The target is holin, shown here as a sequence that may be just one domain of the protein: MARQRKEPLEVLTDIIAKRQPLSLRDVRYYAHCYVAMREWSAEEMYAFVREHFSVDEKNKVTLRVE

The starting antibody Fv has a heavy chain (HC) and a light chain (LC), each numbered sequentially: VH: EVQLQQSGAELVKPGASVKLSCTASGFTSTYNHVHWVKQRPEQGLEWIGRILPYFNTVKYDPKFQGKATITADTSSNAAYLQLSSLTSEDTAVYFCARTYADEDYWGQGTLVTVSS VL: DIVLTQSPASLAVSLGQRATISCRASESVSLFFISYLHWYQQKPGQPPKLLIYRADVLMSGIPTRFSGSGSRTDFTLTINPVEADDVATYYCQQTYDDVPAFGGGTKLEIK

A model of the two together, with the target as the first chain:
Amino acid sequence: MARQRKEPLEVLTDIIAKRQPLSLRDVRYYAHCYVAMREWSAEEMYAFVREHFSVDEKNKVTLRVE
Amino acid sequence: EVQLQQSGAELVKPGASVKLSCTASGFTSTYNHVHWVKQRPEQGLEWIGRILPYFNTVKYDPKFQGKATITADTSSNAAYLQLSSLTSEDTAVYFCARTYADEDYWGQGTLVTVSS
Amino acid sequence: DIVLTQSPASLAVSLGQRATISCRASESVSLFFISYLHWYQQKPGQPPKLLIYRADVLMSGIPTRFSGSGSRTDFTLTINPVEADDVATYYCQQTYDDVPAFGGGTKLEIK
Repeated sequence: MARQRKEPLEVLTDIIAKRQPLSLRDVRYYAHCYVAMREWSAEEMYAFVREHFSVDEKNKVTLRVE
Repeated sequence: EVQLQQSGAELVKPGASVKLSCTASGFTSTYNHVHWVKQRPEQGLEWIGRILPYFNTVKYDPKFQGKATITADTSSNAAYLQLSSLTSEDTAVYFCARTYADEDYWGQGTLVTVSS
Repeated sequence: DIVLTQSPASLAVSLGQRATISCRASESVSLFFISYLHWYQQKPGQPPKLLIYRADVLMSGIPTRFSGSGSRTDFTLTINPVEADDVATYYCQQTYDDVPAFGGGTKLEIK
């Protein structure tokens, strides 16, 4: 197993935590380099981001406040 | 051990439908696409389509639109390929494939034989 | 649609010699320095097995006598030296398009 390899949510969380706020396009740019997300379409990626992170009206992505 | 287990061989009549299954064992993930690939006897590989179980999003090769329907059931860790209006040209081995943890996994294939 | 043409369709190679298999794409399958061209091996009665990812990255557990090269439209799989275990059909695949496609295959035999 690639037990140390990150799953999609962890991949995106790391990217966004380090670089927020950033555009949806930039999130996909960085995520595309990861095995877990390299087969994902833009549609699938953006749906997942909107589901788990905050996206404003200018498509800027930030972590959700809990 | 990671495995993709496919349903057994099918012998079916022209005009019928068949539903093939592909079940993952050794891991559980909805984040990896399941691909279906056709291989007619003594011939090459044809990509049919894929599904991402998490979103149930499907993409088909246009050649298989209307012939193939791909679905997934996340509760059973399975994906399905339904073939409709079967003809002799649908006689083939059908493979499922997934990438998990940088490894490529394929099922052993399901033979579908369409005969009158 | 991007068409992949493999050549030759079959070849016979003596044990210990070099085998060279070509895959030509009708349009570029490369964007910058990434080539979305992969190589599979399939032995009779078995599913395909991924050998080389993105033109030149050898998959884990695959012997180093397998190598890949090329870019844009012209790609090569090299097996050197050929061993008896290498008898199989080899396919290239492009995933540049939304609809992946395989080449027609190249059957390798021992002379």

Every structure and every effect on binding described here is predicted by computation, not measured.

HC Tyr31 rests against target Pro8, Trp40 and Phe48 and hydrogen-bonds through its backbone to Trp40, while HC Arg50 only brushes target Glu39 and Ser41. What do HC Y31Q and R50L do together?

Predicted binding is greatly reduced, and the starting design remains the incumbent, the best so far. The mutant has no reliable pose. Glutamine may be a poor substitute for a ring on that hydrophobic patch, but losing the arginine could also matter.

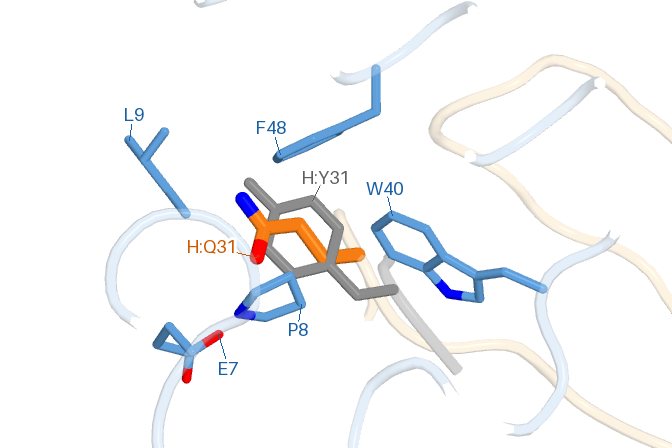
HC Y31Q is shown near target Pro8, Trp40 and Phe48, with the old side chain gray, the new one orange and the target blue. These views use one predicted model apiece and draw its polar contacts as dashes; the discussion ignores those that don't recur across predictions.

What follows from HC T30I with LC Y36W and M59Q, when only LC Tyr36 reaches the target, grazing its His32?

Predicted binding is essentially unchanged, so the incumbent stays. LC Trp36 lies against target Arg38, but LC Tyr53 stops packing there, perhaps an even trade. The other new residues make no lasting contact.

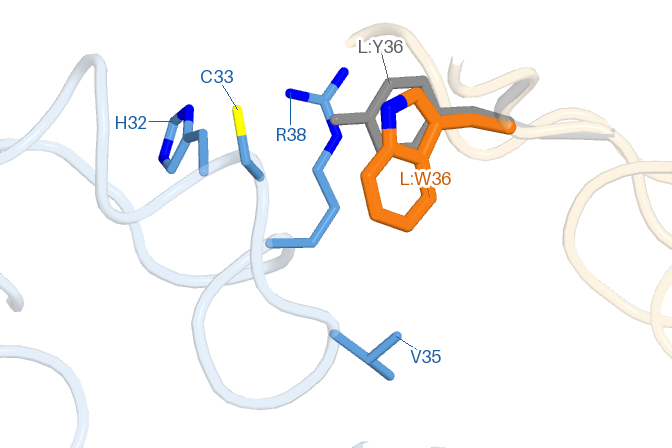
LC Y36W is shown near target His32, Val35 and Arg38, with the old binder laid onto the new pose.

HC His33 packs against target Glu39 and Trp40 and hydrogen-bonds to Glu44, LC Ile34 has no stable contact, and LC Tyr36 grazes target His32. How does a mutant with HC H33A, LC I34L and LC Y36W fare?

It becomes the incumbent, with improved predicted binding. The pose shifts: HC Ala33 packs against target Glu39 and hydrogen-bonds to it through the backbone, while HC Arg50 bonds to the Glu39 backbone and forms a salt bridge with target Glu44. HC Thr99 meets target Val35, LC Trp36 covers target His32 and Arg38, and LC Leu34 brushes that histidine. HC Tyr31 lets go of target Phe48, and HC Tyr54 of target Glu51. The small alanine plausibly makes room for the arginine to engage, though no mutant isolates it.

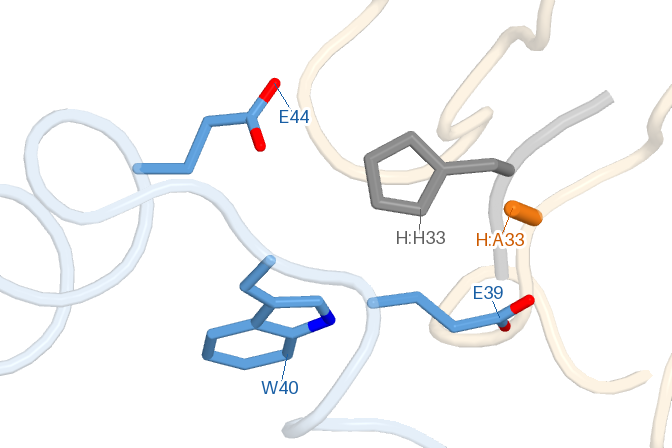
HC H33A is shown near target Glu39, Trp40 and Glu44.

Neither HC Asp104 nor LC Pro100 has a lasting contact with holin. What happens with HC D104T and LC P100T?

Predicted binding is improved, and both mutations pass into the new incumbent. Neither threonine engages the target. LC Asp98 gains contact with target Ser41, while LC Tyr53 loses its hold on target Arg38. The contacts do not readily explain the gain, which may reflect a change in loop shape.

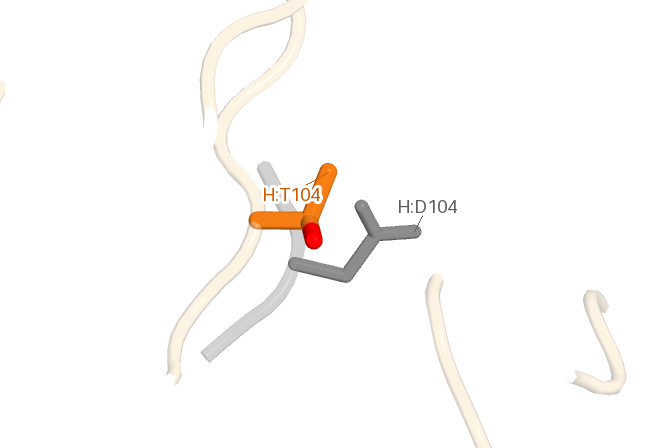
HC D104T is shown with no target residue close enough to draw.

What is the effect of HC A101G with LC F33G and D56S, given that the alanine grazes target Gln4 and the other two have no steady partner?

The incumbent stays, as predicted binding is about the same. HC Gly101 skims target Arg5 and Val35, and the LC positions remain unengaged. These side chains apparently contribute little.

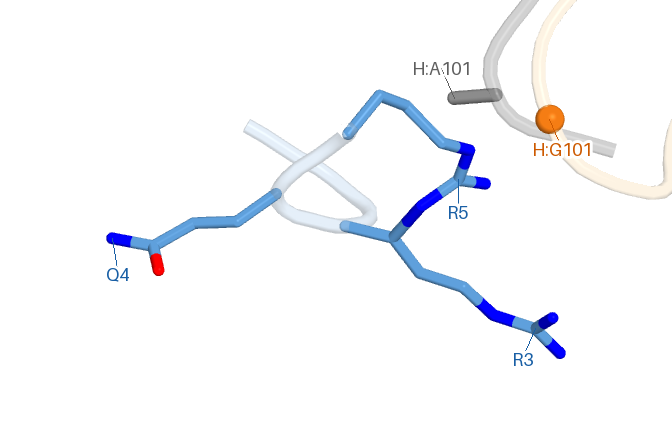
HC A101G is shown near target Arg3, Gln4 and Arg5.

HC Phe55 sits against target Trp40, Glu44 and Phe48, whereas HC Tyr100 has no stable contact. What do HC F55R and Y100T bring?

They bring sharply reduced predicted binding. HC Arg55 forms a salt bridge with target Glu51 but gives up the ring's packing, HC Thr100 stays unengaged, and LC Leu31 meets target Tyr29. An exposed charge pair probably cannot repay the lost hydrophobic contact.

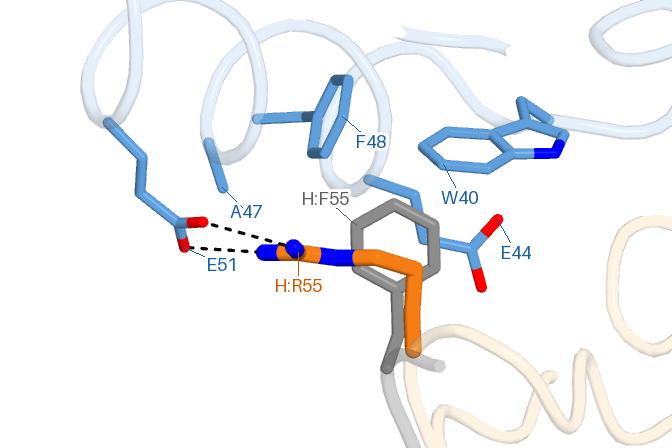
HC F55R is shown near target Trp40, Glu44, Phe48 and Glu51.

HC Leu52 leans on target Trp40 and Glu44, HC Tyr54 on target Phe48, and LC Phe32 on target Tyr29. How does the design respond to HC L52G, HC Y54L and LC F32M?

Predicted binding is heavily reduced, and no dependable pose emerges. Removing a leucine side chain and two rings probably strips away too much packing, though each mutation's share is unknown.

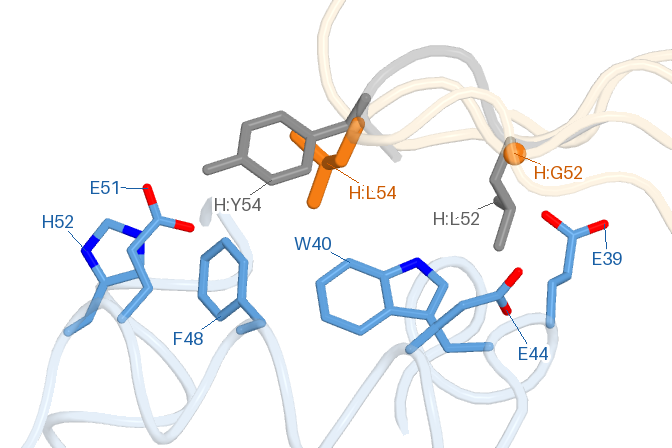
HC L52G and Y54L are shown near target Trp40, Glu44 and Phe48, with the mutant laid onto the earlier pose.

What about HC R50N, HC Y100F and LC Y96F? The arginine holds target Glu39 and Glu44, HC Tyr100 has no steady partner, and LC Tyr96 brushes target Arg38.

Here predicted binding is reduced. HC Asn50 and LC Phe96 have no lasting contacts, and HC Phe100 only grazes target Val35. HC Lys59 takes over the salt bridge to target Glu44, but HC Leu52 loses that glutamate and LC Asp98 loses target Ser41. Short, neutral asparagine likely cannot serve both glutamates as arginine does.

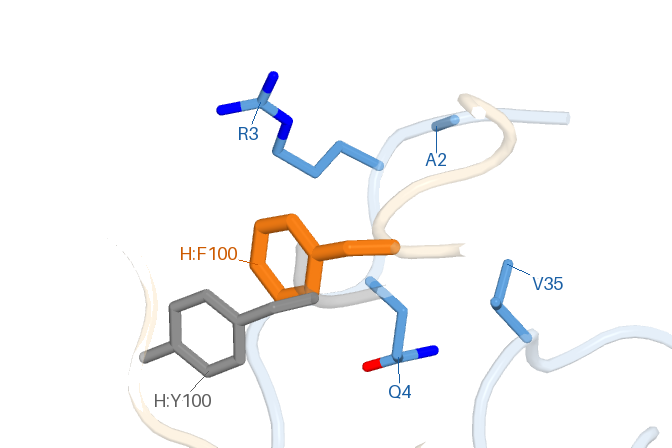
HC Y100F is shown near target Arg3, Gln4 and Val35.

HC Phe55 contacts target Trp40, Glu44 and Phe48, and LC Trp36 contacts target Arg38. Where do HC F55Y and LC W36I lead?

The mutant's predicted binding is greatly reduced. Yet both positions keep their partners, HC Tyr55 adds hydrogen bonds to target Glu51 and the Phe48 backbone, and HC Tyr31 reaches target Glu7. The contacts leave the drop unexplained; burying a hydroxyl or shrinking the tryptophan may be costly.

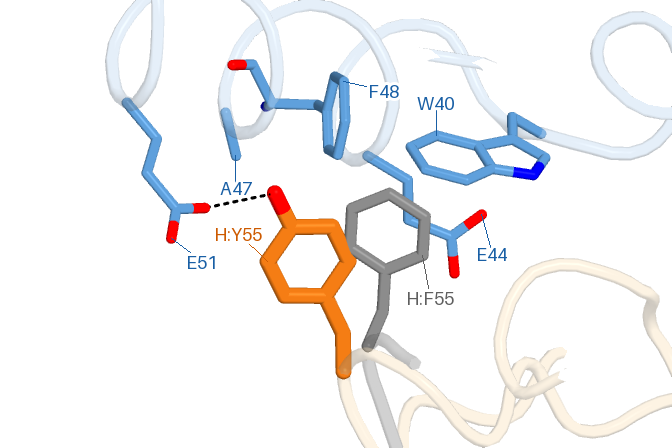
HC F55Y is shown near target Trp40, Glu44, Phe48 and Glu51.

HC Leu52 and Phe55 share target Trp40 and Glu44, and the phenylalanine also touches target Phe48. What results from HC L52F with F55I?

Predicted binding is steeply reduced, with no trustworthy pose. Both positions stay hydrophobic, which suggests that this patch also demands the right shape.

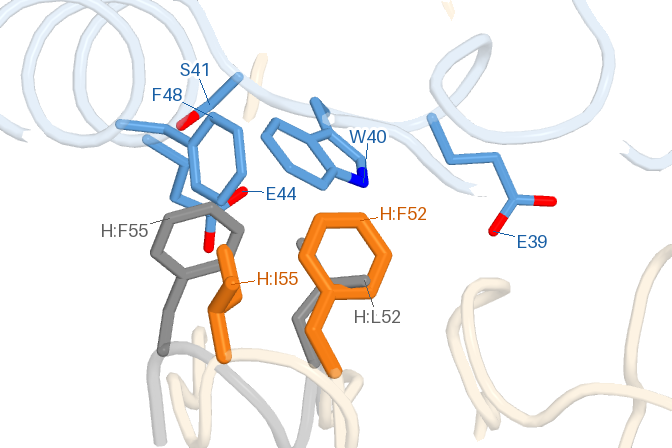
HC L52F and F55I are shown near target Trp40, Glu44 and Phe48.

Of LC Leu31, Phe33 and Arg54, only the leucine reaches holin, lightly touching its His32. How do LC L31G, F33G and R54K compare with the incumbent?

They leave predicted binding practically unchanged and are not carried forward. The glycines make no steady contact, LC Lys54 sits near the like charge of target Arg38, and LC Phe32 gains target His32. This edge of the interface seems tolerant of smaller side chains.

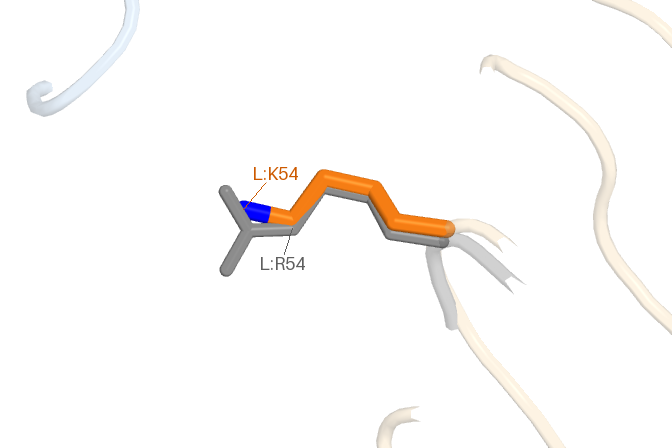
LC R54K is shown with the old binder laid onto the new pose and no target residue close enough to draw.

What do HC L52D, HC Y100N and LC L31Y do, when HC Leu52 packs against target Trp40 and Glu44, HC Tyr100 has no stable contact, and LC Leu31 grazes target His32?

Predicted binding is greatly reduced, and the pose cannot be placed with confidence. Aspartate would remove hydrophobic packing and put negative charge beside target Glu44, a plausible cause, although the other mutations may contribute.

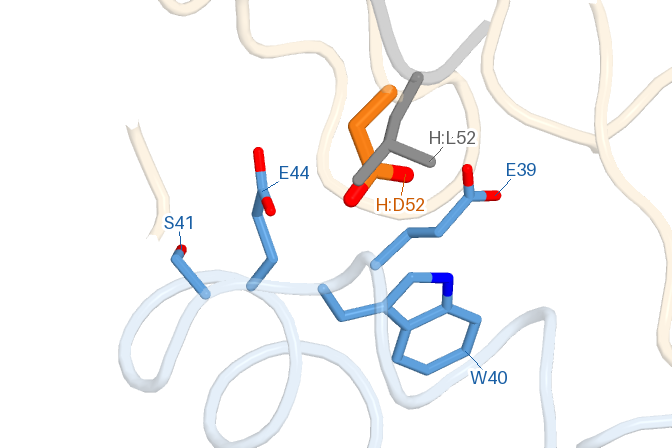
HC L52D is shown near target Glu39, Trp40 and Glu44, with the mutant laid onto the earlier pose.

HC Arg50 bonds to target Glu39 and Glu44, HC Tyr54 rests on target Phe48, and LC framework residue Tyr53 skims target Val35. What comes of HC R50S, HC Y54T and LC Y53I?

The result is much reduced predicted binding and no reliable pose. Serine cannot supply the salt bridge and threonine offers little surface to target Phe48, so two supports probably go at once.

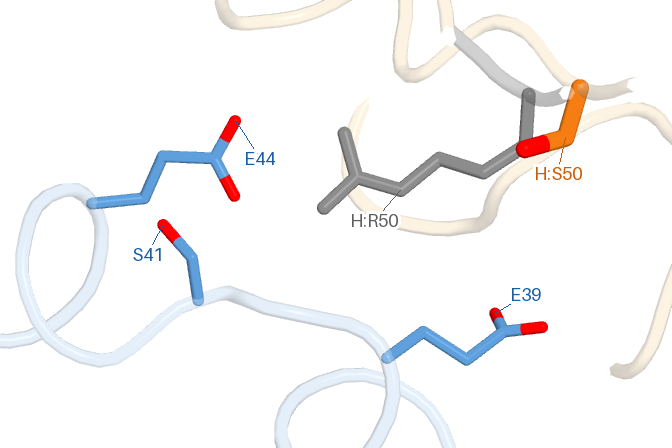
HC R50S is shown near target Glu39, Ser41 and Glu44.

LC Tyr96 brushes target Arg38, and LC Val99 has no lasting contact. What is the outcome of LC Y96L with V99Y?

Predicted binding is roughly unchanged, and the incumbent holds. Neither new residue engages holin, though LC Phe32 and Trp36 settle against target His32. The two mutated positions appear peripheral.

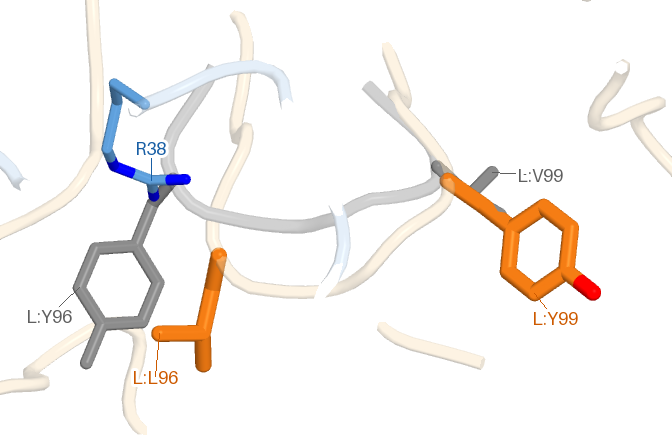
LC Y96L and V99Y are shown near target Arg38.

LC Leu31 and Thr95 lightly touch target His32 and Arg38, respectively. How do LC L31Y and T95D perform?

With this pair, predicted binding is sharply reduced. LC Tyr31 packs against target Tyr29, LC Asp95 forms a salt bridge with target Arg38, and LC Trp36 gains target His32. These additions do not account for the loss; crowding by the ring or partial burial of the charge might.

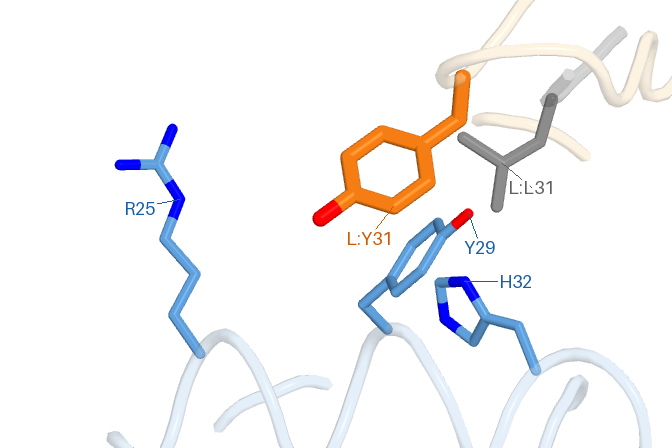
LC L31Y is shown near target Arg25, Tyr29 and His32.

What happens when HC L52H and Y54W replace the leucine on target Trp40 and Glu44 and the tyrosine on target Phe48?

Predicted binding is severely reduced, leaving no dependable pose. A polar imidazole and a bulkier indole may both fit this patch poorly.

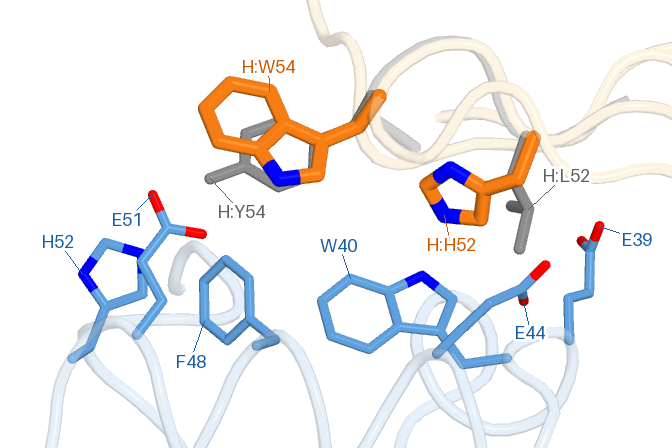
HC L52H and Y54W are shown near target Trp40, Glu44 and Phe48.

HC Leu52 touches target Trp40 and Glu44, while LC Tyr96 grazes target Arg38. What do HC L52R and LC Y96P yield?

Predicted binding is greatly reduced. HC Arg52 keeps the packing, pairs with target Glu44 and hydrogen-bonds to the Glu39 backbone, while LC Pro96 has no steady contact. The pose shifts, bringing LC Phe32 onto target Arg28 and His32 and LC Asp97 into a salt bridge with that arginine. However, HC Ala33 and His35 both lose target Glu39. The new arginine may disrupt that anchor, or the proline may distort its loop.

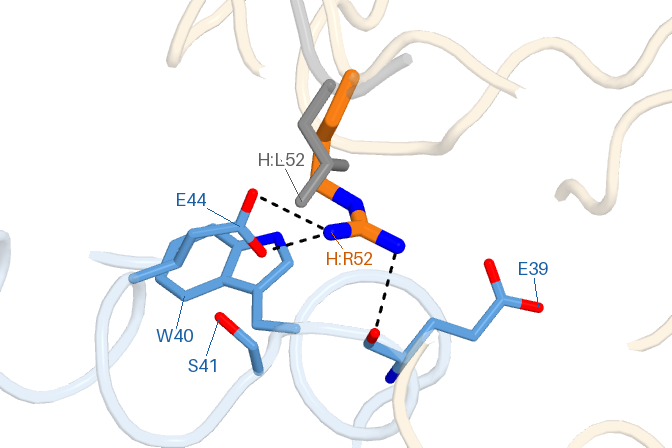
HC L52R is shown near target Glu39, Trp40 and Glu44.

The best design overall carries HC H33A and D104T with LC I34L, Y36W and P100T. Its predicted binding is greatly improved over the start, and its modelled interface is moderately confident: VH: EVQLQQSGAELVKPGASVKLSCTASGFTSTYNAVHWVKQRPEQGLEWIGRILPYFNTVKYDPKFQGKATITADTSSNAAYLQLSSLTSEDTAVYFCARTYADETYWGQGTLVTVSS VL: DIVLTQSPASLAVSLGQRATISCRASESVSLFFLSWLHWYQQKPGQPPKLLIYRADVLMSGIPTRFSGSGSRTDFTLTINPVEADDVATYYCQQTYDDVTAFGGGTKLEIK

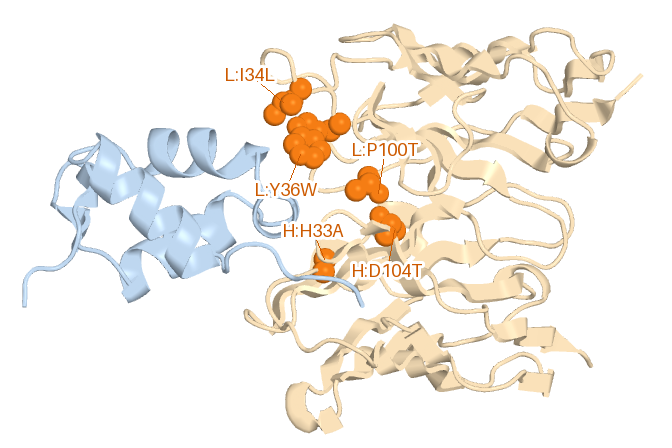
The final complex is shown with the target pale blue, the binder pale orange and the side chains that differ from the start as orange spheres.

The predictions favor a closely fitted hydrophobic cover for target Pro8, Trp40 and Phe48, made of HC Tyr31, Leu52, Tyr54 and Phe55. At target Glu39 and Glu44 they favor a long positive side chain, HC Arg50, with small HC Ala33 nearby and hydrogen bonds from HC His35 and Thr57. Around this core, HC Asp102 pairs with target Arg5, and the rings of LC Phe32 and Trp36 cover target Tyr29 and Arg38.

They disfavor shortening HC Arg50 or altering the size or polarity of the hydrophobic cover, especially at HC positions 52 and 55, although every such mutation is tested alongside others. Extra salt bridges or hydrogen bonds do not by themselves promise better predicted binding. Peripheral positions such as LC 33, 56 and 99 appear to allow more freedom.